The starting design is a 68-residue minibinder that lays its second helix along a mostly helical face of its target, a CHAD domain-containing protein.

Target sequence: MLLERATGLTGKIDRYQKLKAAAKAADIVRTRTDQIGKAAALIAHAREAIDRFKAAGVAIQFAPANADDLSEKASVLRTIAAETPAGLADPPFNIAYDFTDRLSGIALRADAAIRDGWRRYIEANSPGGSEEVLDALGKLPQLRLGVTRIRQCRQRIAALAATPPTEPARAIDELRELVAEHRTAWTELTSDNVPDAVIRFLRACAGEGAQVAALTVDVRNWLETRDLLGSLRIRIG

Starting binder: MPKFKKKFDEFLDEFLDFFKSSSSSSSFGDDDDDDDWLNYFLLELFIIKFQLFKFLLKVDDDDDDDDD

Predicted starting complex, target first:
Amino acid sequence: MLLERATGLTGKIDRYQKLKAAAKAADIVRTRTDQIGKAAALIAHAREAIDRFKAAGVAIQFAPANADDLSEKASVLRTIAAETPAGLADPPFNIAYDFTDRLSGIALRADAAIRDGWRRYIEANSPGGSEEVLDALGKLPQLRLGVTRIRQCRQRIAALAATPPTEPARAIDELRELVAEHRTAWTELTSDNVPDAVIRFLRACAGEGAQVAALTVDVRNWLETRDLLGSLRIRIG
Amino acid sequence: MPKFKKKFDEFLDEFLDFFKSSSSSSSFGDDDDDDDWLNYFLLELFIIKFQLFKFLLKVDDDDDDDDD
Repeated sequence: MLLERATGLTGKIDRYQKLKAAAKAADIVRTRTDQIGKAAALIAHAREAIDRFKAAGVAIQFAPANADDLSEKASVLRTIAAETPAGLADPPFNIAYDFTDRLSGIALRADAAIRDGWRRYIEANSPGGSEEVLDALGKLPQLRLGVTRIRQCRQRIAALAATPPTEPARAIDELRELVAEHRTAWTELTSDNVPDAVIRFLRACAGEGAQVAALTVDVRNWLETRDLLGSLRIRIG
Repeated sequence: MPKFKKKFDEFLDEFLDFFKSSSSSSSFGDDDDDDDWLNYFLLELFIIKFQLFKFLLKVDDDDDDDDD
């Protein structure tokens, strides 16, 4: 009788202590679930962004750092969560510093990969034509509007490259329109051929002055074809 | 607790959206699939969260029985 009552009391105390421990563990598990959830949201956002760029045809080169170590830690957390969730109160590593902070770092590296991939895409699809040509031709008042039109296209392309778009397909359509406008303006300005001698001549004209000998037949013909000779004056000096 | 059930339903919606996105995007095992690590880690995180939510729901049900 006394032994039976003592055994029953011990059973009640043991049950009370297990229930108390489970309630404590639940509070910690809620905190850890929230920490993991925040890291997952950052990674999901990064993954969705990568998918949008890849679907639009932009190559994104991303290689996560410490992937093997994170896989090992995720496996440990998965085992704890499946078998003994209360073990999150005392895991073999610091969840905040050794896991969730690293996952946030992976999301930041994904953002950097998107910026690099977008910049490379814009650069690979940007129109050619040197600024030296634009500087030289811009010395002629008759050509300044054409030079300005080309530079405005370049400024708008540079603005596209500065920040990765939320919708890459729309930004790519805008890029194509700007490239087509630039090509048209460049052909109108240059006829796709500006001899080096013309560039040197116009730079000299804007600077210290060009010698009459520098107005060769080829330079004169290029300017005359475009009705630009009237902008030139001759001085004895 | 209704707040946990709402959070669990939101988690399930996120998981289904992730699963749809992963199914549409790719083949595994391709060397060009460096971003497959993001999919892998997201899947692990969702599994961990699912198991933790199951534990929390079970504890919550036990507490409701004791709140007489």

Every structure here is computed, and every change in binding is predicted rather than measured.

The helix presents a long nonpolar stripe. Binder W37 and L38 sit by the target loop carrying F62 and P64. In the middle, binder F41, L42, L45 and I48 cover a surface that includes target I36, I43, L70, L77 and F99, and farther along, binder L52, F55 and L56 gather around target V29. Salt bridges flank the stripe, from binder D35 to target R47 and K54, and from binder E44 to target R78. Each step alters the parent sequence, meaning the best binder so far.

The first substitution, L52Q, ranks lower. Leucine lies among target V29, T33, A81 and L88, whereas the glutamine variant cannot be placed with confidence. A likely cost is burying an amide where little can replace its hydrogen bonds to water.

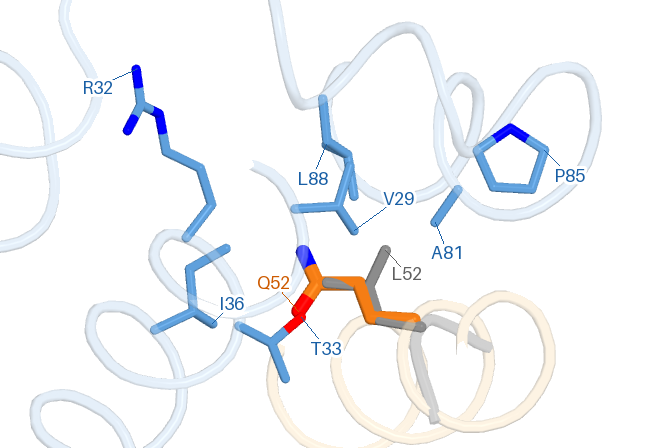
L52Q among target V29, T33, A81 and L88, with the old side chain gray, the new one orange and target residues blue. Only one of the repeated predictions is pictured each time, with dashes for its possible hydrogen bonds; some don't hold up in repeat predictions, and the text doesn't count them.

With S21E and Q51N together, the modelled interface improves, and both enter the parent sequence. On the binder's first helix, S21 has no lasting target partner, but E21 forms a salt bridge with target R47. The shorter amide at binder position 51 still rests against target A81 and A82. The new charge pair is a plausible source of the gain, although neither substitution is tested alone.

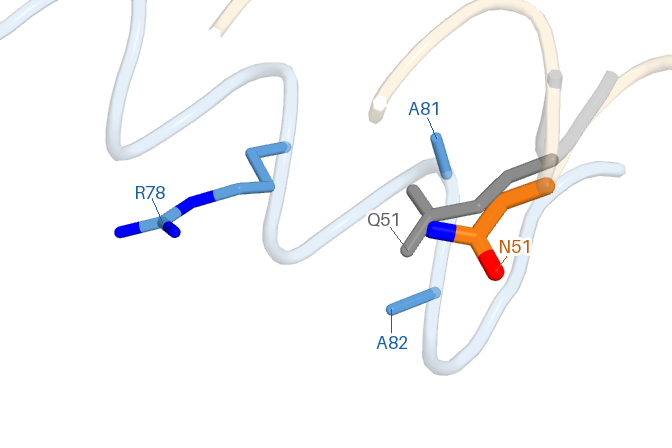
Q51N beside target R78, A81 and A82.

The next step combines F41H with E44H and ranks lower. In the parent, binder F41 meets target L70, S71, L103 and I106, while binder E44 pairs with target R78. The variant has no reliable bound structure. Histidine is more polar than phenylalanine and lacks glutamate's negative charge, so either change could be responsible.

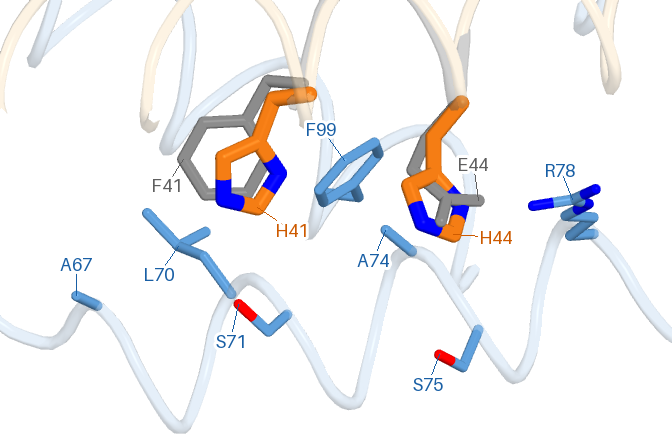
F41H and E44H near target L70, A74, R78 and F99.

Under L52F, the modelled interface deteriorates. Leucine's fit against target V29, T33, A81 and L88 gives way to an uncertain placement of the binder. Since phenylalanine is also nonpolar, this site appears to select for size and shape as well as hydrophobicity.

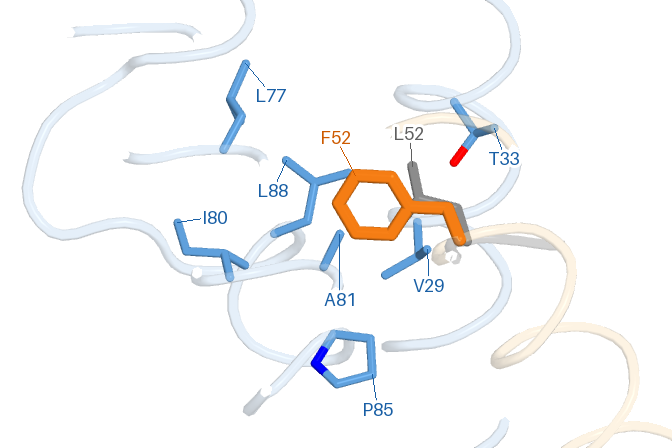
L52F amid target V29, T33, A81 and L88.

K7E with D35L ranks higher, and the pair is carried forward. K7 forms a salt bridge with the binder's own D34, whereas E7 reaches across to target R30. Binder D35 pairs with target K54 but also lies near the like charge of target D51; leucine gives up both relationships and settles against target I50. Trading mixed electrostatics for nonpolar contact may help, as may the new bridge, even though the one from binder E21 to target R47 is lost.

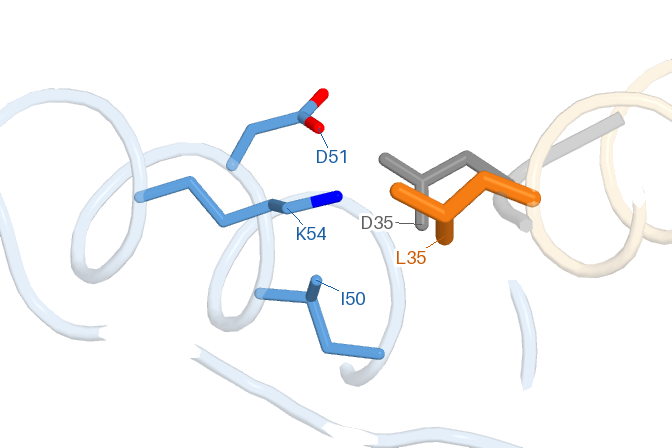
D35L next to target I50, D51 and K54.

When E44R is paired with L52V, the modelled interface deteriorates sharply. Arginine forfeits the salt bridge to target R78 and hydrogen-bonds to target S71 instead. Valine still touches target V29 and T33 but no longer reaches A81 or L88. A positive charge near target R78 and an underfilled pocket are both credible causes.

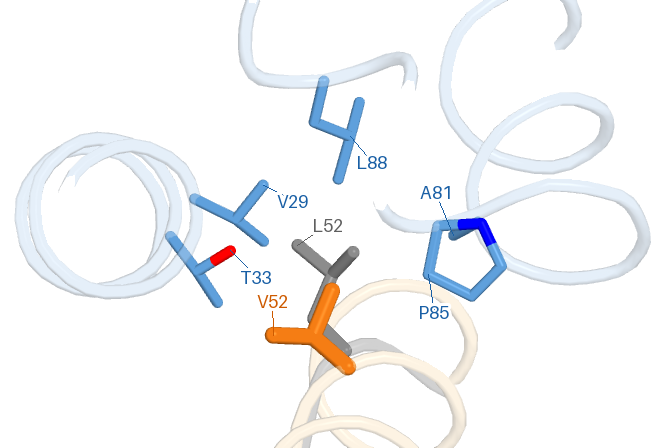
L52V with target V29, T33, A81 and L88.

Introducing K49Y and N51Y gives a design that ranks lower. Binder position 49 meets target T33 and G37 both before and after, and position 51 stays on target A81 and A82. These unchanged contacts do not explain the decline.

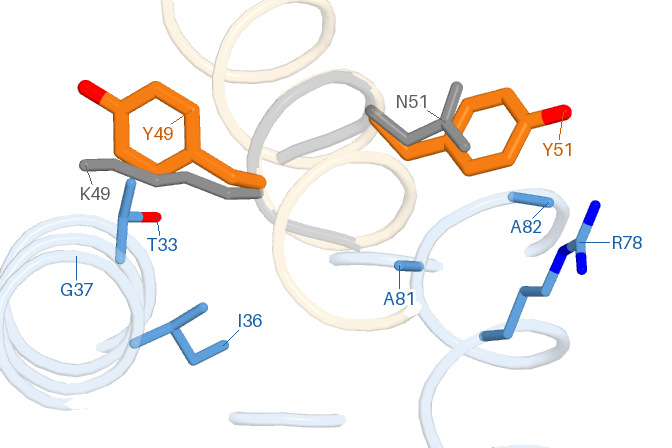
K49Y and N51Y alongside target T33, G37, A81 and A82.

The combination of L38I and F41Y ranks far lower. The parent sets L38 against target I43, R47 and F62, and F41 against target L70, A74, F99 and L103; the variant yields no trustworthy arrangement to compare. Tyrosine may push a hydroxyl into nonpolar surroundings, and isoleucine's branch near the backbone may fit poorly, but their effects cannot be separated.

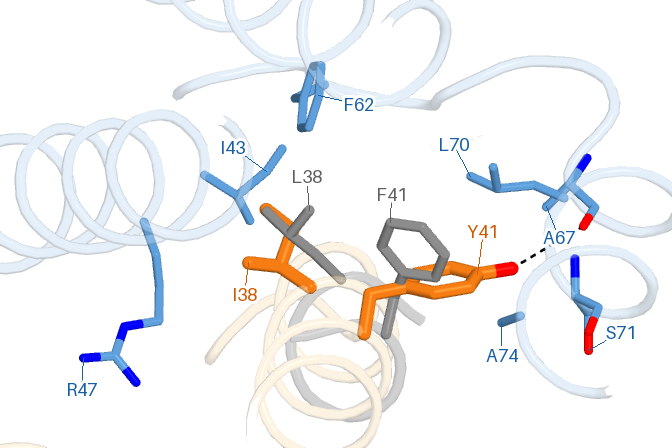
L38I and F41Y near target I43, R47, F62, L70 and A74.

F41A, made alone, ranks lower. Alanine loses the ring's contacts with target L70, A74, F99 and L103 and only grazes I43. Binder F18 and E21 pick up contacts with target R47, apparently too little to offset the vacated hydrophobic space.

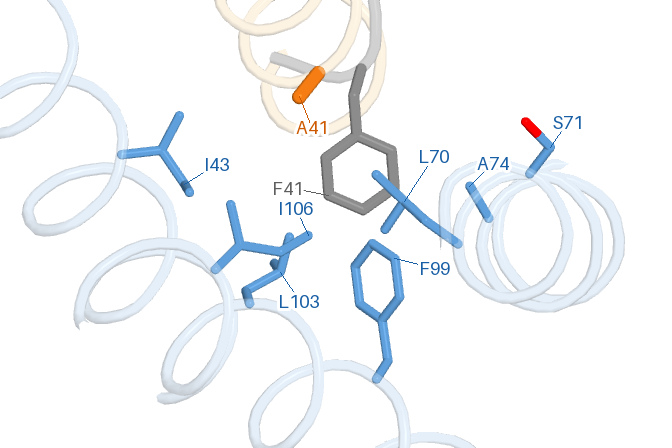
F41A facing target I43, L70, F99 and L103.

I47F with D66L leaves the ranking about level, so the parent stands. Either side chain at binder position 47 leans on target R78. In the binder's tail, D66 only brushes target L19, while leucine lies against both Y16 and L19. Binder W37 and F41 meanwhile lose some nonpolar contacts, which may cancel any benefit at the periphery.

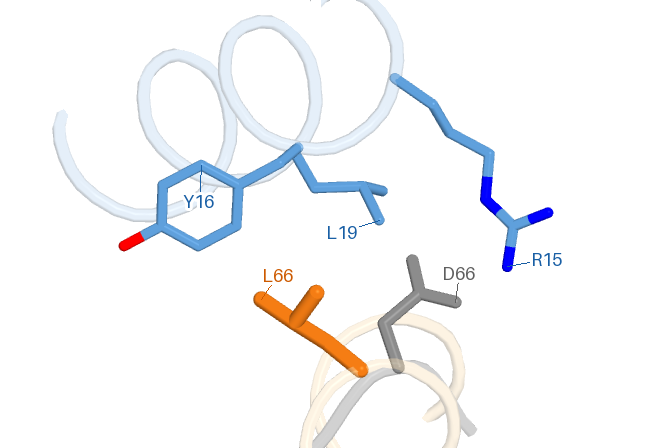
D66L by target R15, Y16 and L19.

The modelled interface improves with F41M, which joins the parent sequence. Methionine touches the same target residues as phenylalanine: L70, A74, F99 and L103. Elsewhere, binder Y40 gains contact with target S71, binder I48 reaches target I36, and binder E21 recovers its bridge to target R47. A flexible nonpolar chain may fill the space that alanine leaves empty while letting its neighbours settle more easily than a rigid ring does.

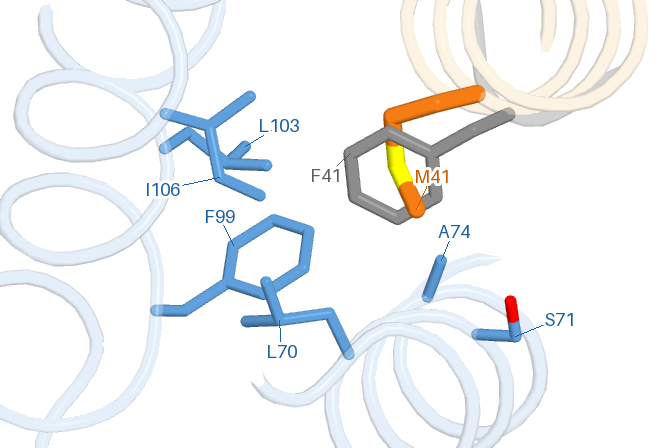
F41M against target L70, A74, F99 and L103.

S27H and L42A together make little difference to the ranking and are not kept. Histidine in the binder's loop just reaches target D51, where serine had no regular partner. Alanine keeps leucine's contact with target A44 but loses A40 and I43. Binder M41 now meets target I43, which may partly compensate.

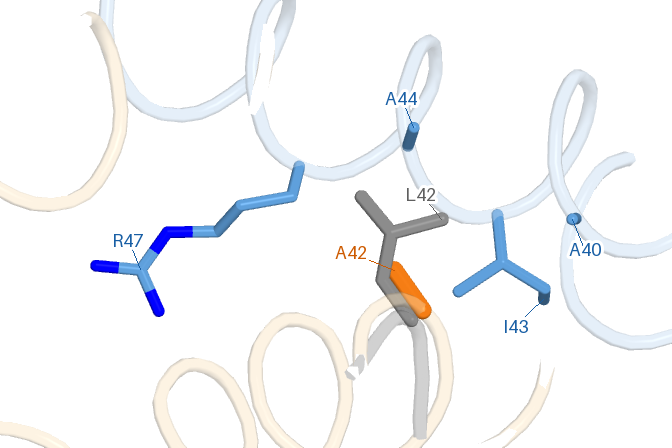
L42A over target A40, I43 and A44.

On its own, F4L ranks higher and is retained. Phenylalanine on the binder's first helix rests on target R30, which leucine scarcely touches. The gain belongs to this substitution, but the reduced contact offers no clear reason for it.

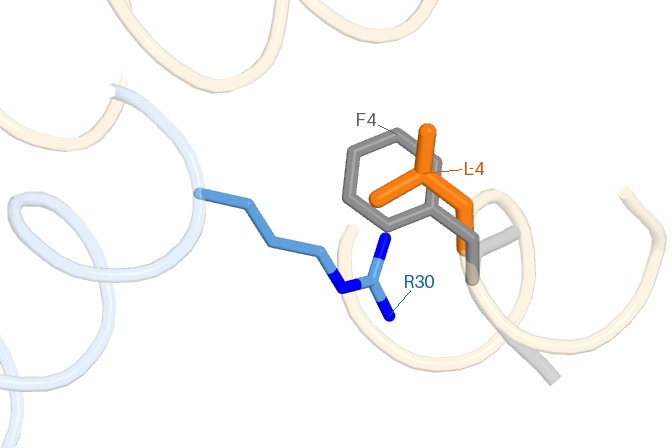
F4L beside target R30.

After F28Y the ranking is essentially unchanged, and the parent keeps phenylalanine. Neither ring at this binder loop position engages the target consistently, so the added hydroxyl presumably has little to act on.

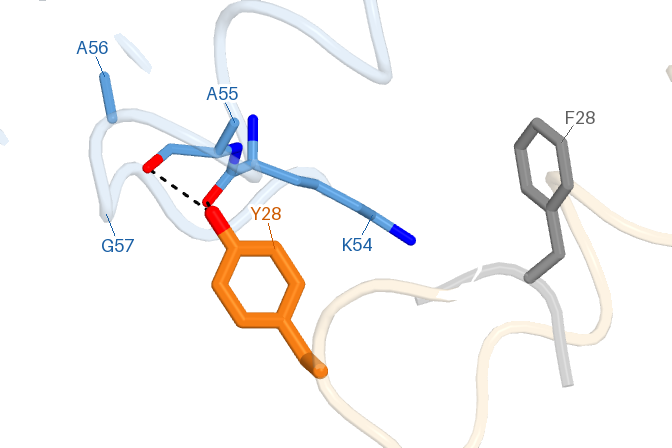
F28Y near target K54, A55, A56 and G57, with the old binder superimposed on the new pose.

A step combining L38V and E44Q ranks about even with the parent and is set aside. Valine holds on to target R47 but loses I43 and F62. Glutamine replaces the salt bridge to target R78 with a hydrogen bond, suggesting that a neutral partner can serve there, though opposing effects could be hidden within the pair.

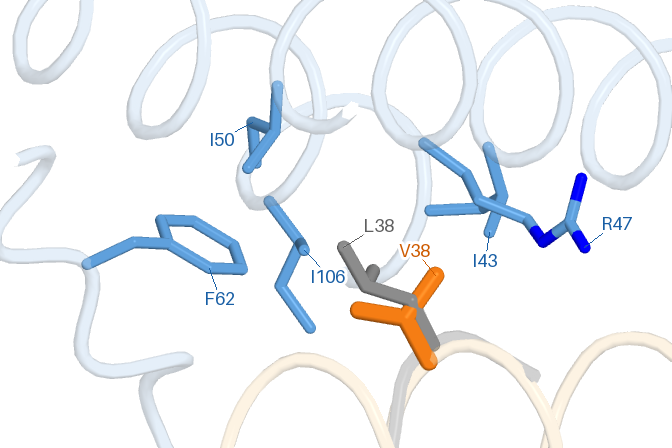
L38V among target I43, R47 and F62.

With S22I and E44S, the modelled interface improves, and both are kept. Binder position 22, previously without a stable target contact, now lightly touches target R47. Serine at binder position 44 hydrogen-bonds to target R78 in place of the salt bridge, and binder Y40 gains a hydrogen bond to the same arginine. Binder D34 also exchanges its bridge to target K54 for a hydrogen bond to the backbone of target F62. The small serine may make room for this polar network, but the credit belongs to the pair.

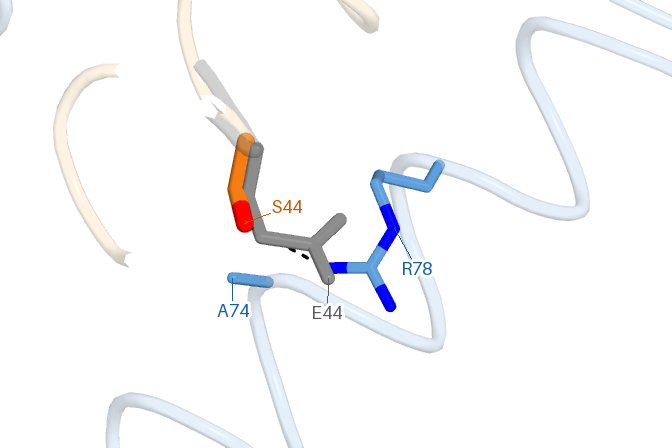
E44S with target A74 and R78.

The best design overall carries F4L, K7E, S21E, S22I, D35L, F41M, E44S and Q51N. It ranks far higher than the start, and its interface is predicted with confidence.

Final binder: MPKLKKEFDEFLDEFLDFFKEISSSSSFGDDDDDLDWLNYMLLSLFIIKFNLFKFLLKVDDDDDDDDD

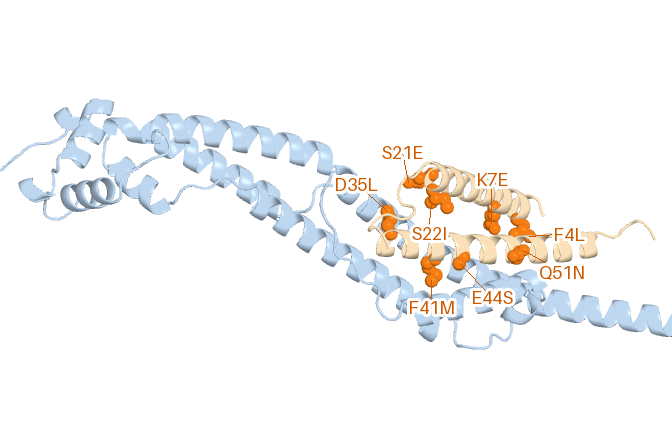
The whole final complex, with the target pale blue, the binder pale orange and side chains that differ from the start as orange spheres.

Against this target, the predictions favor a helix with a continuous nonpolar face, built from binder L35, W37, L38, M41, L45, I48, L52, F55 and L56, although several of these are supported by their contacts alone and were never varied. The clearest preferences are for methionine at binder position 41, facing target L70, F99 and L103, and leucine at position 52, between target V29 and L88. Shortening binder L38 to valine or L42 to alanine is tolerated in the combinations tried.

Along the edges, the favored designs offer partners to the target's arginines: binder E21 and N39 for R47, and the hydroxyls of binder Y40 and S44 for R78. They also place leucine rather than aspartate beside target I50 and D51, and prefer leucine to phenylalanine at binder position 4. The predictions argue against a polar or aromatic residue at binder position 52 and a very small one at 41. On the less certain evidence of paired substitutions, they also discourage polar rings at 41, arginine at 44, valine at 52 and tyrosines at 49 and 51.